Biochemist: The target is DNA polymerase III subunit delta from Gemmiger: MTADMIQQLGTVTLDADTFEMVELVVSGRIEQAQKRLKTLLELQNDPIMITGALIGNYLDLYRVLQGRRSRRSLADVAKDFGYGGKWSYRLGKTEKTASRFKRHQLEQCLCILQKLDLDLKGSKLDADLLMQKALCELALAGRSSC

The starting design is a 66-residue minibinder: SEEKFEEIMREATRSIDNLDPDRLRELSKEAEREAEKVRGDPNLSANFKMLAKFAEEAAEKIAAMQ

Modelled complex:
């Protein structure tokens, strides 16, 4: 068993794994994000659950960005949206990445993931294709000027 | 084949990283040709057709940024 497989089996939550993919996507390293996705799928993570974790990551980004625009603290954001006791870890990790987005870009990303979720439940197309496509679409949305 | 599918997807990803819409249009045409070659396998053919559509859409988005 490789060192990478041991690390993933023993220490990281799905939310943390998908956040690493989000950071790779945002930094323009989509090929590395695709490799992380493939690893998660090989470890038998459900594509629908991976998508749910990605939605959570992008919701965190959106809520932090909205809070910043409304001059609210991370603690206020956590209360407003019902985050639990680990909110400082979860939202603190997202704050730097959130500052790289405009609101409309995050709205587009959430739409992309909503479509992915629907497609995974209803399409005969390969889940691996749908998810790889979605990661590329997320990268393009983060580069949108409008 | 499934190997050809993964090759095209990998090259499309790389072309998006490199903001290369012309390469994406080439890959879209290649995916369409592969879909025709495997018409006897409807699932594989459909995956190639979606890959072709995706590559063309990505090319359009990248061209619009430039």
């Amino acid at each position: 068993m490789t060192a990478d497989m041991i690390q993933q089996l023993g220490t990281v939550t799905l939310d943390a794994d998908t956040f690493e993919m989000v950071e790779l996507v945002v930094s323009g390293r989509i090929e590395q994000a695709q490799k992380r996705l493939k690893t998660l799928l090989e470890l038998q993570n459900d594509p629908i659950m991976i998508t749910g974790a990605l939605i959570g990551n992008y919701l965190d980004l959106y809520r932090v960005l909205q809070g910043r625009r409304s001059r609210r603290s991370l603690a206020d954001v956590a209360k407003d949206f019902g985050y639990g006791g680990k909110w400082s870890y979860r939202l603190g990790k997202t704050e730097k990445t959130a500052s790289r987005f405009k609101r409309h870009q995050l709205e587009q990303c959430l739409c992309i993931l909503q479509k992915l979720d629907l497609d995974l439940k209803g399409s005969k197309l390969d889940a691996d294709l749908l998810m790889q496509k979605a990661l590329c679409e997320l990268a393009l949305a983060g580069r949108s000027s409008c | 084949s499934e190997e050809k599918f993964e090759e095209i997807m990998r090259e499309a990803t790389r072309s998006i990283d490199n903001l290369d819409p012309d390469r994406l249009r080439e890959l879209s045409k290649e995916a369409e040709r592969e879909a025709e070659k495997v018409r006897g396998d409807p699932n594989l053919s459909a995956n190639f057709k979606m890959l072709a559509k995706f590559a063309e859409e990505a090319a359009e988005k990248i061209a619009a940024m430039q």

Where do they meet?

Structural biologist: Binder helices 1 and 3 cover a mostly helical site, where the target's I30, L129, C136 and L140 lie among charged residues such as E31, K133 and R143. All structures and binding changes here are computed predictions, not measurements.

Biochemist: Take the start as the baseline. What does K61→F do in binder helix 3, where lysine grazes target L140?

Structural biologist: Predicted affinity falls sharply. Phenylalanine rests against target L140 and S144, while binder E6 loses its salt bridge to target K38. These contacts don't clearly explain so large a drop.

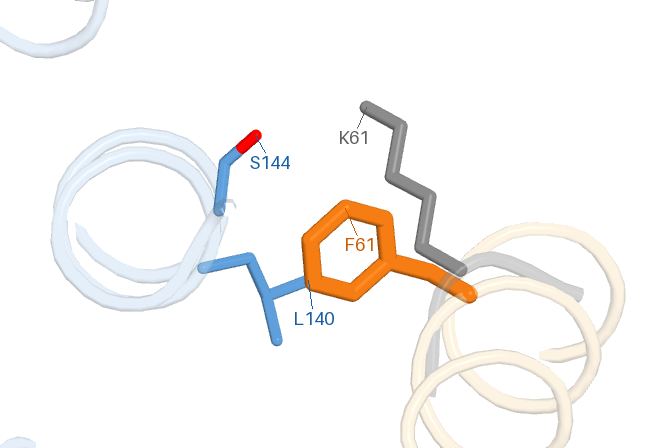
K61→F, with the old side chain gray, the new one orange, and target L140 and S144 blue. These views use one predicted model apiece and draw its polar contacts as dashes; the text counts only contacts that most of the models share.

Biochemist: And I16→D/N47→H? In helix 1, I16 contacts target I30, C136 and L140. In helix 3, N47 touches target L129 and hydrogen-bonds to D126's backbone.

Structural biologist: The pair is predicted to be very harmful, and no reliable binding arrangement emerges. Putting a charge into a hydrophobic patch is a likely cost, though histidine may contribute.

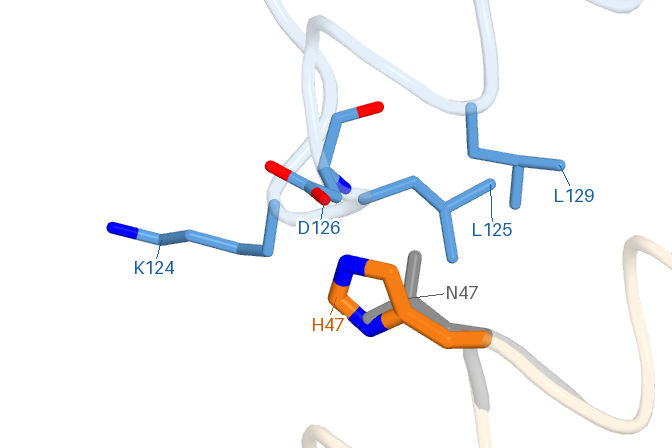
N47→H overlaid on the baseline pose, near target L125, D126 and L129.

Biochemist: What about D17→Y in helix 1? The aspartate touches target I30 and hydrogen-bonds to its backbone.

Structural biologist: That is predicted to be strongly deleterious, leaving the binder's placement uncertain. A bulky ring probably cannot reproduce the carboxylate's backbone interaction.

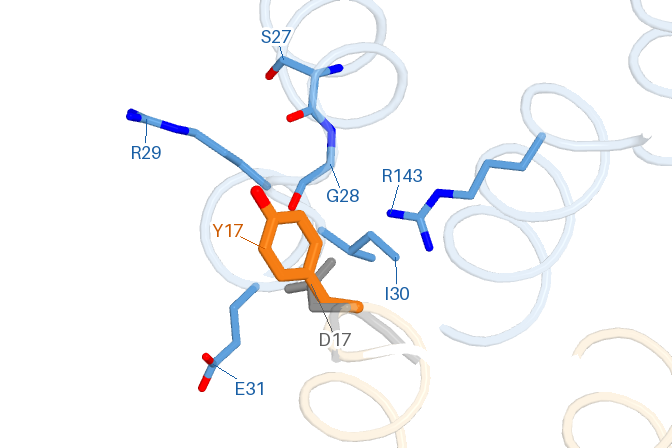
D17→Y overlaid on the baseline pose, near target R29, I30 and E31.

Biochemist: Consider E6→D/A58→I. E6 in helix 1 pairs with target K38 near D128, and A58 in helix 3 brushes target L140.

Structural biologist: Predicted affinity drops steeply. D6 has no lasting contact, and I58 leans on L140. Binder T13 gains a hydrogen bond to target Q34, but N47 loses its own, and I16 leaves target I30. The added bulk may shift the binder.

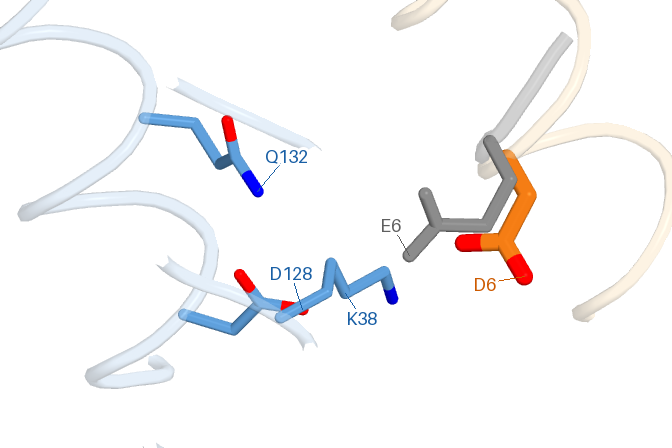
E6→D beside target K38, D128 and Q132.

Biochemist: How does R10→L/R14→W fare? Both sit in helix 1, with R10 skimming target E31 and R14 forming a salt bridge to it.

Structural biologist: It is predicted to be very harmful. Leucine contacts E31, tryptophan finds no stable partner, and binder T13 loses target C136. Removing the charge pair plausibly contributes.

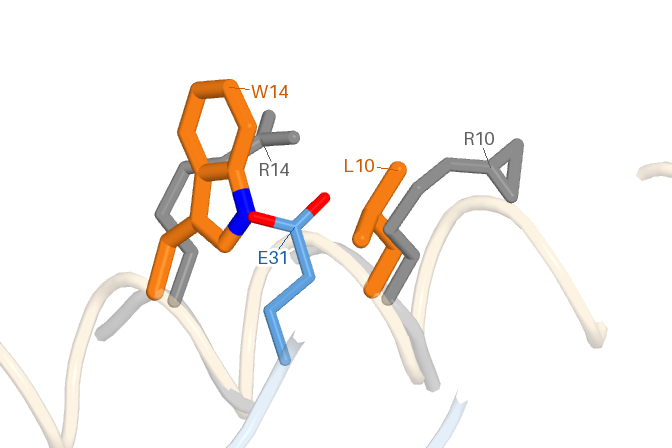
R10→L/R14→W beside target E31.

Biochemist: And E6→K/N47→M, replacing the binder's links to target K38 and the D126 backbone?

Structural biologist: A large fall in predicted affinity follows. The binder docks differently, with K6 on target L140 and M47 against A139, L140 and R143. The original polar contacts may help set its orientation.

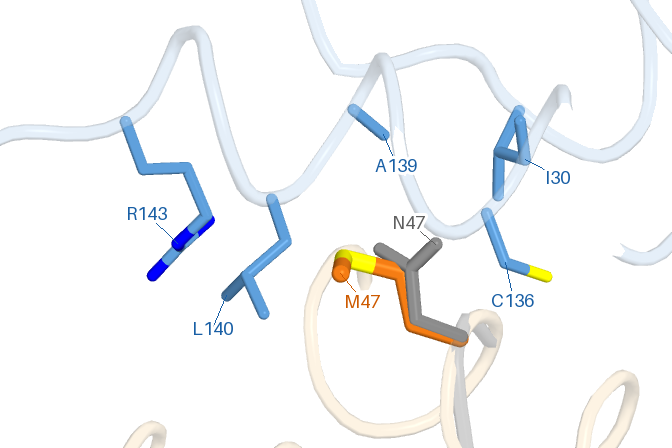
N47→M near target A139, L140 and R143, with the old binder overlaid on the new pose.

Biochemist: What of T13→N/I16→Y? These helix 1 residues share target I30 and C136, with T13 also touching E31 and I16 reaching L140.

Structural biologist: The pair is predicted to be neutral, so the baseline stays. The pose changes, however: N13 meets target K133, and Y16 meets L125, L130 and K133. New contacts may offset those lost, which says little about tolerance in the original pose.

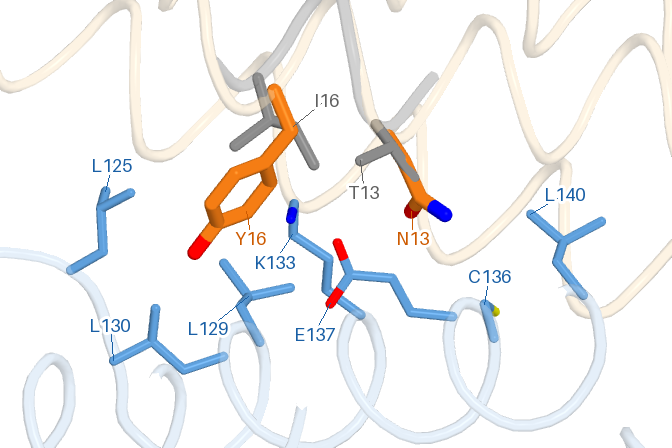
T13→N/I16→Y near target L125, L130 and K133, with the old binder overlaid on the new pose.

Biochemist: Take M9→K/A58→S. M9 in helix 1 lies against target Q132, and A58 just reaches L140.

Structural biologist: This is predicted to be highly deleterious. K9 forms salt bridges with target D126 and D128, and S58 still grazes L140. But binder T13 loses target C136, and I16 loses I30 and L140. The charge pairs apparently cannot repay that lost packing.

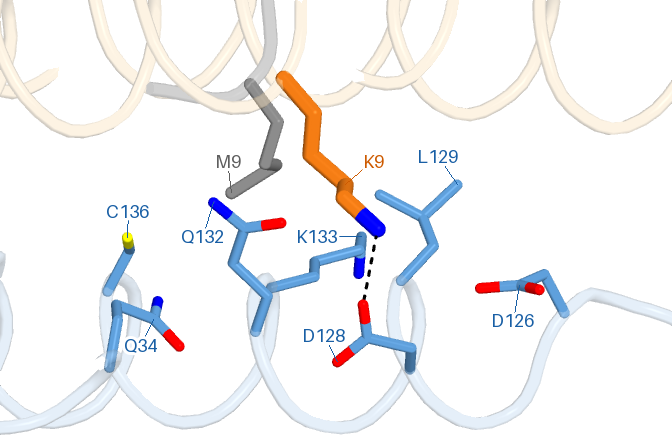
M9→K among target D126, D128, L129 and Q132.

Biochemist: And E6→D/R10→F, where the old residues pair with target K38 and brush E31, respectively?

Structural biologist: Predicted affinity falls a long way. D6 hardly reaches K38, F10 lies against E31, and binder T13 again loses target C136. That recurring loss may matter, but neither substitution can be blamed alone.

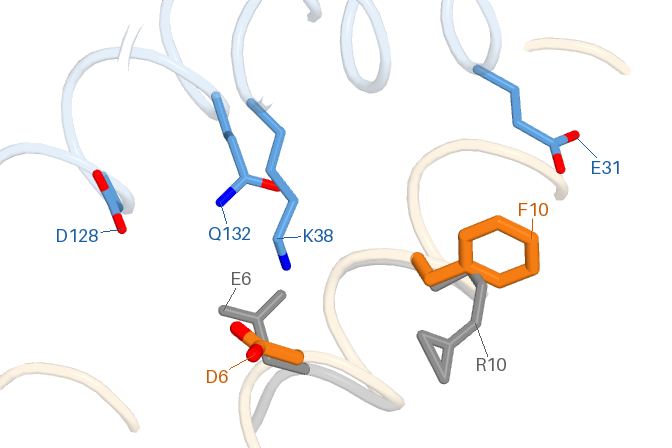
E6→D/R10→F near target E31 and K38.

Biochemist: What happens with M50→E in helix 3? Methionine touches target L125, L129 and K133.

Structural biologist: It is predicted to be beneficial and becomes the baseline. Glutamate keeps both leucine contacts and forms a salt bridge with K133, probably suiting a spot where hydrophobic surface borders a positive charge. Binder N47 gains target L125, while E6's bridge to K38 disappears, suggesting that bridge is dispensable.

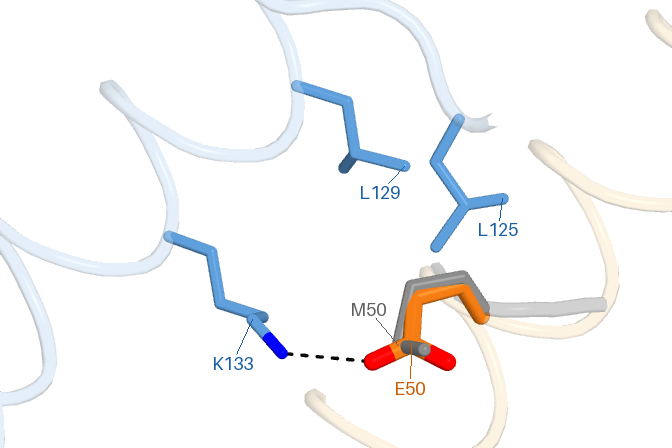
M50→E beside target L125, L129 and K133.

Biochemist: From there, what about E6→T/E50→L? E6 now only grazes target K38, while E50 pairs with K133.

Structural biologist: The combination is predicted to be very harmful. T6 makes no persistent contact. Leucine touches target L129 and K133 but cannot form the salt bridge, which is the likelier cost.

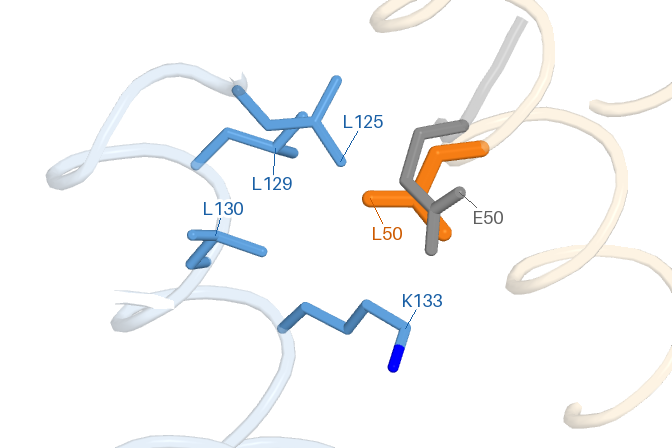
E50→L beside target L125, L129 and K133.

Biochemist: And F54→Y in helix 3, where the ring sits against target K133 and C136?

Structural biologist: Predicted affinity falls steeply. Tyrosine keeps both partners, and contacts appear elsewhere, but binder I16 loses target I30. The hydroxyl may be costly to bury or may nudge the helices, though the contacts don't settle it.

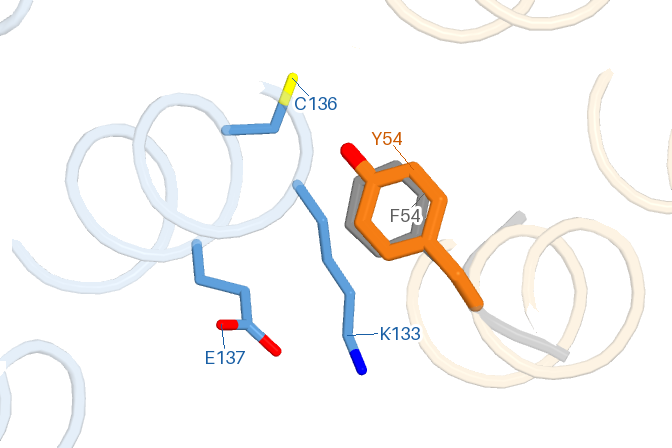
F54→Y against target K133, C136 and E137.

Biochemist: How about R10→K/N47→E? R10 skims target E31, and N47 nestles against L125 and L129 while bonding to D126's backbone.

Structural biologist: That design is predicted to bind far more weakly. K10 lacks a steady partner, and E47 hydrogen-bonds to target S123 instead. The start of helix 1 gains contacts, but binder M9 loses target Q132 and I16 loses C136. Replacing the amide may pull the interface out of register.

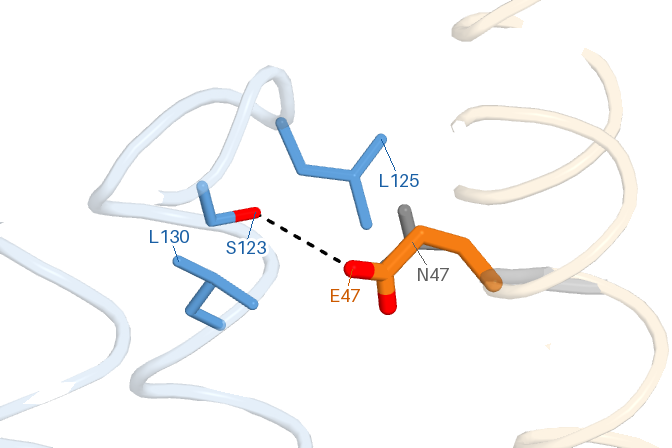
N47→E near target S123, L125 and L130, with the old binder overlaid on the new pose.

Biochemist: What does E6→R do alone, given glutamate's faint contact with target K38?

Structural biologist: It is predicted to be harmless, though it isn't kept. Arginine finds no lasting partner, and binder R14 adds packing against target E31. Position 6 seems peripheral in this baseline.

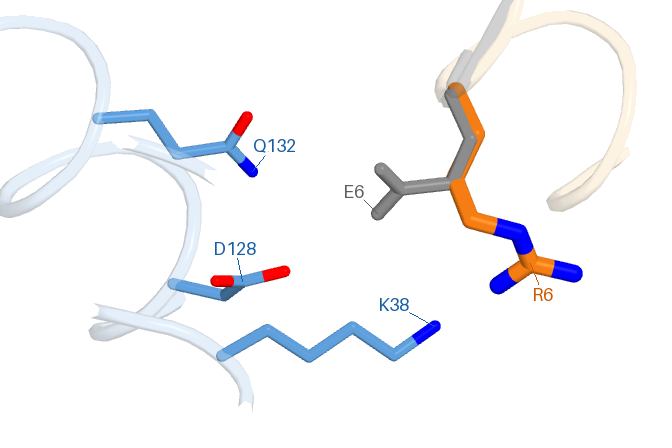
E6→R near target K38, D128 and Q132.

Biochemist: And E6→D, shortening that same side chain near K38?

Structural biologist: Predicted affinity is about unchanged, and the baseline stands. Aspartate sits near target D128 without apparent penalty for the like charges. This hints that its earlier companions caused the harm, although those designs had M50.

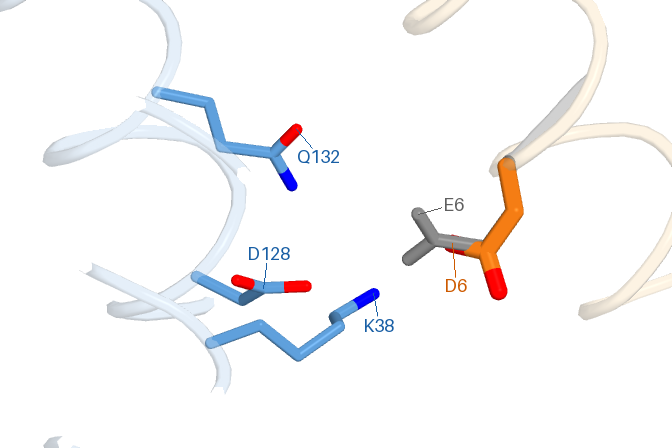
E6→D near target K38, D128 and Q132.

Biochemist: What about R10→E, reversing a charge that just reaches target E31?

Structural biologist: The substitution is predicted to be neutral and isn't carried forward. E10 forms a salt bridge with target K38, but an exposed pair may gain little over contact with water.

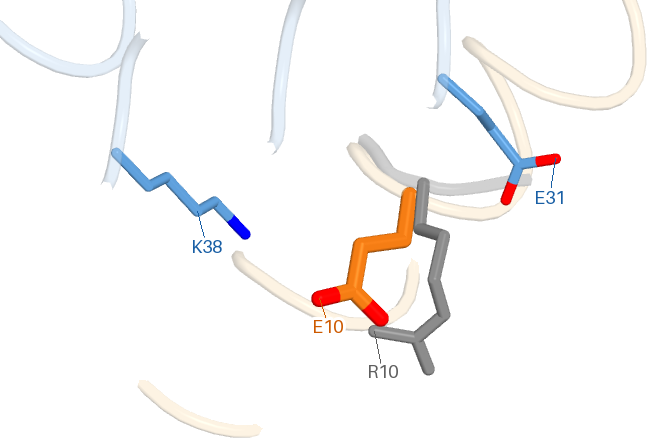
R10→E with target E31 and K38.

Biochemist: Consider D17→E/F54→R. D17 now hydrogen-bonds to the target backbone at I30 and E31, and F54 covers K133 and C136.

Structural biologist: Together they are predicted to be severely deleterious, with no dependable docking. Arginine would replace aromatic packing with a positive charge beside K133, a plausible cause that this pair doesn't isolate.

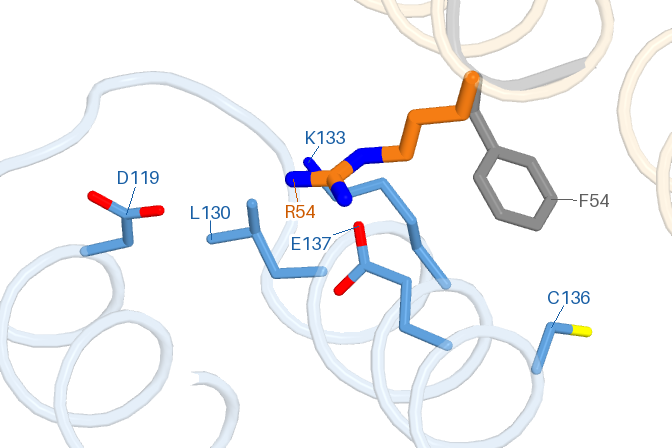
F54→R overlaid on the baseline pose, near target K133, C136 and E137.

Biochemist: And F5→L/D17→E? F5 in helix 1 contacts target L129, while D17 holds that same stretch of backbone.

Structural biologist: Predicted affinity rises, and both substitutions are kept. L5 only brushes target D126, while binder M9 picks up L129 and T13 hydrogen-bonds to target Q34. E17 retains the backbone bonds and reaches target R29, despite E31's like charge nearby. The smaller leucine and longer glutamate may together seat helix 1 better. This also points to F54→R as the previous design's problem.

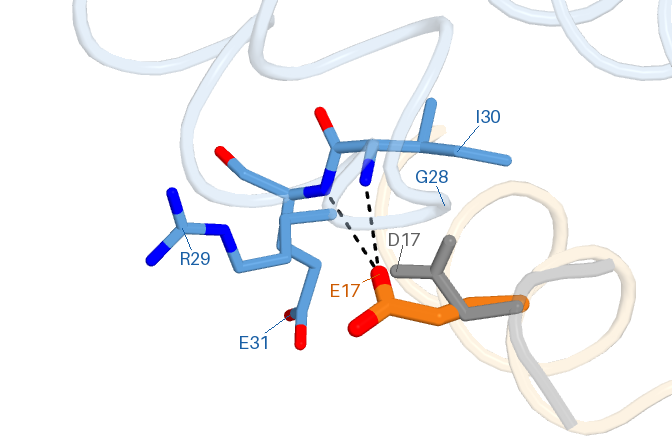
D17→E beside target G28, R29, I30 and E31.

Biochemist: Which design is best overall?

Structural biologist: The one carrying F5→L/D17→E/M50→E, with a confidently modelled interface and far higher predicted affinity than the start: SEEKLEEIMREATRSIENLDPDRLRELSKEAEREAEKVRGDPNLSANFKELAKFAEEAAEKIAAMQ

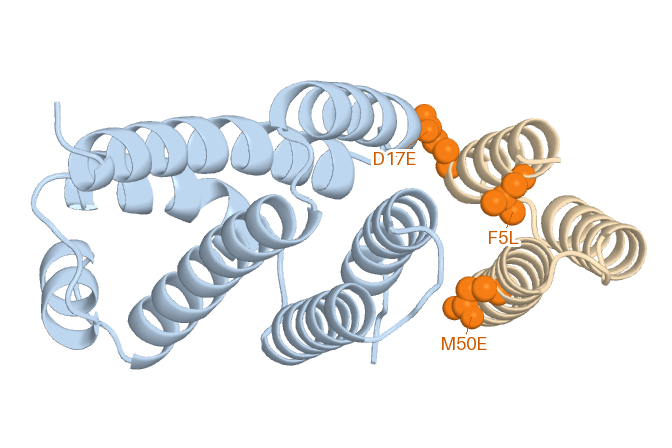
The final complex, with the target pale blue, the binder pale orange and the side chains from F5→L/D17→E/M50→E as orange spheres.

Biochemist: So what does this target want from a binder?

Structural biologist: The predictions favor a closely fitted, largely hydrophobic center. Binder T13, I16 and F54 gather around target C136, with I16 also spanning I30 and L140, and binder M9 covers target L129 and Q132.

Around that center, they favor specific polar partners: a carboxylate at binder position 17 for the I30 and E31 backbone, and glutamate at 50 for K133, the only gain traced to a single substitution. Asparagine at 47 for the D126 backbone, arginine at 14 for E31 and leucine at 5 also look useful, though that evidence comes from paired substitutions. Positions 6 and 10 can each tolerate charge reversal.

The predictions argue against tyrosine at 17 or 54 and phenylalanine at 61, and probably against charge at 16 or 54. They give little reason to add peripheral salt bridges, especially at the expense of central packing.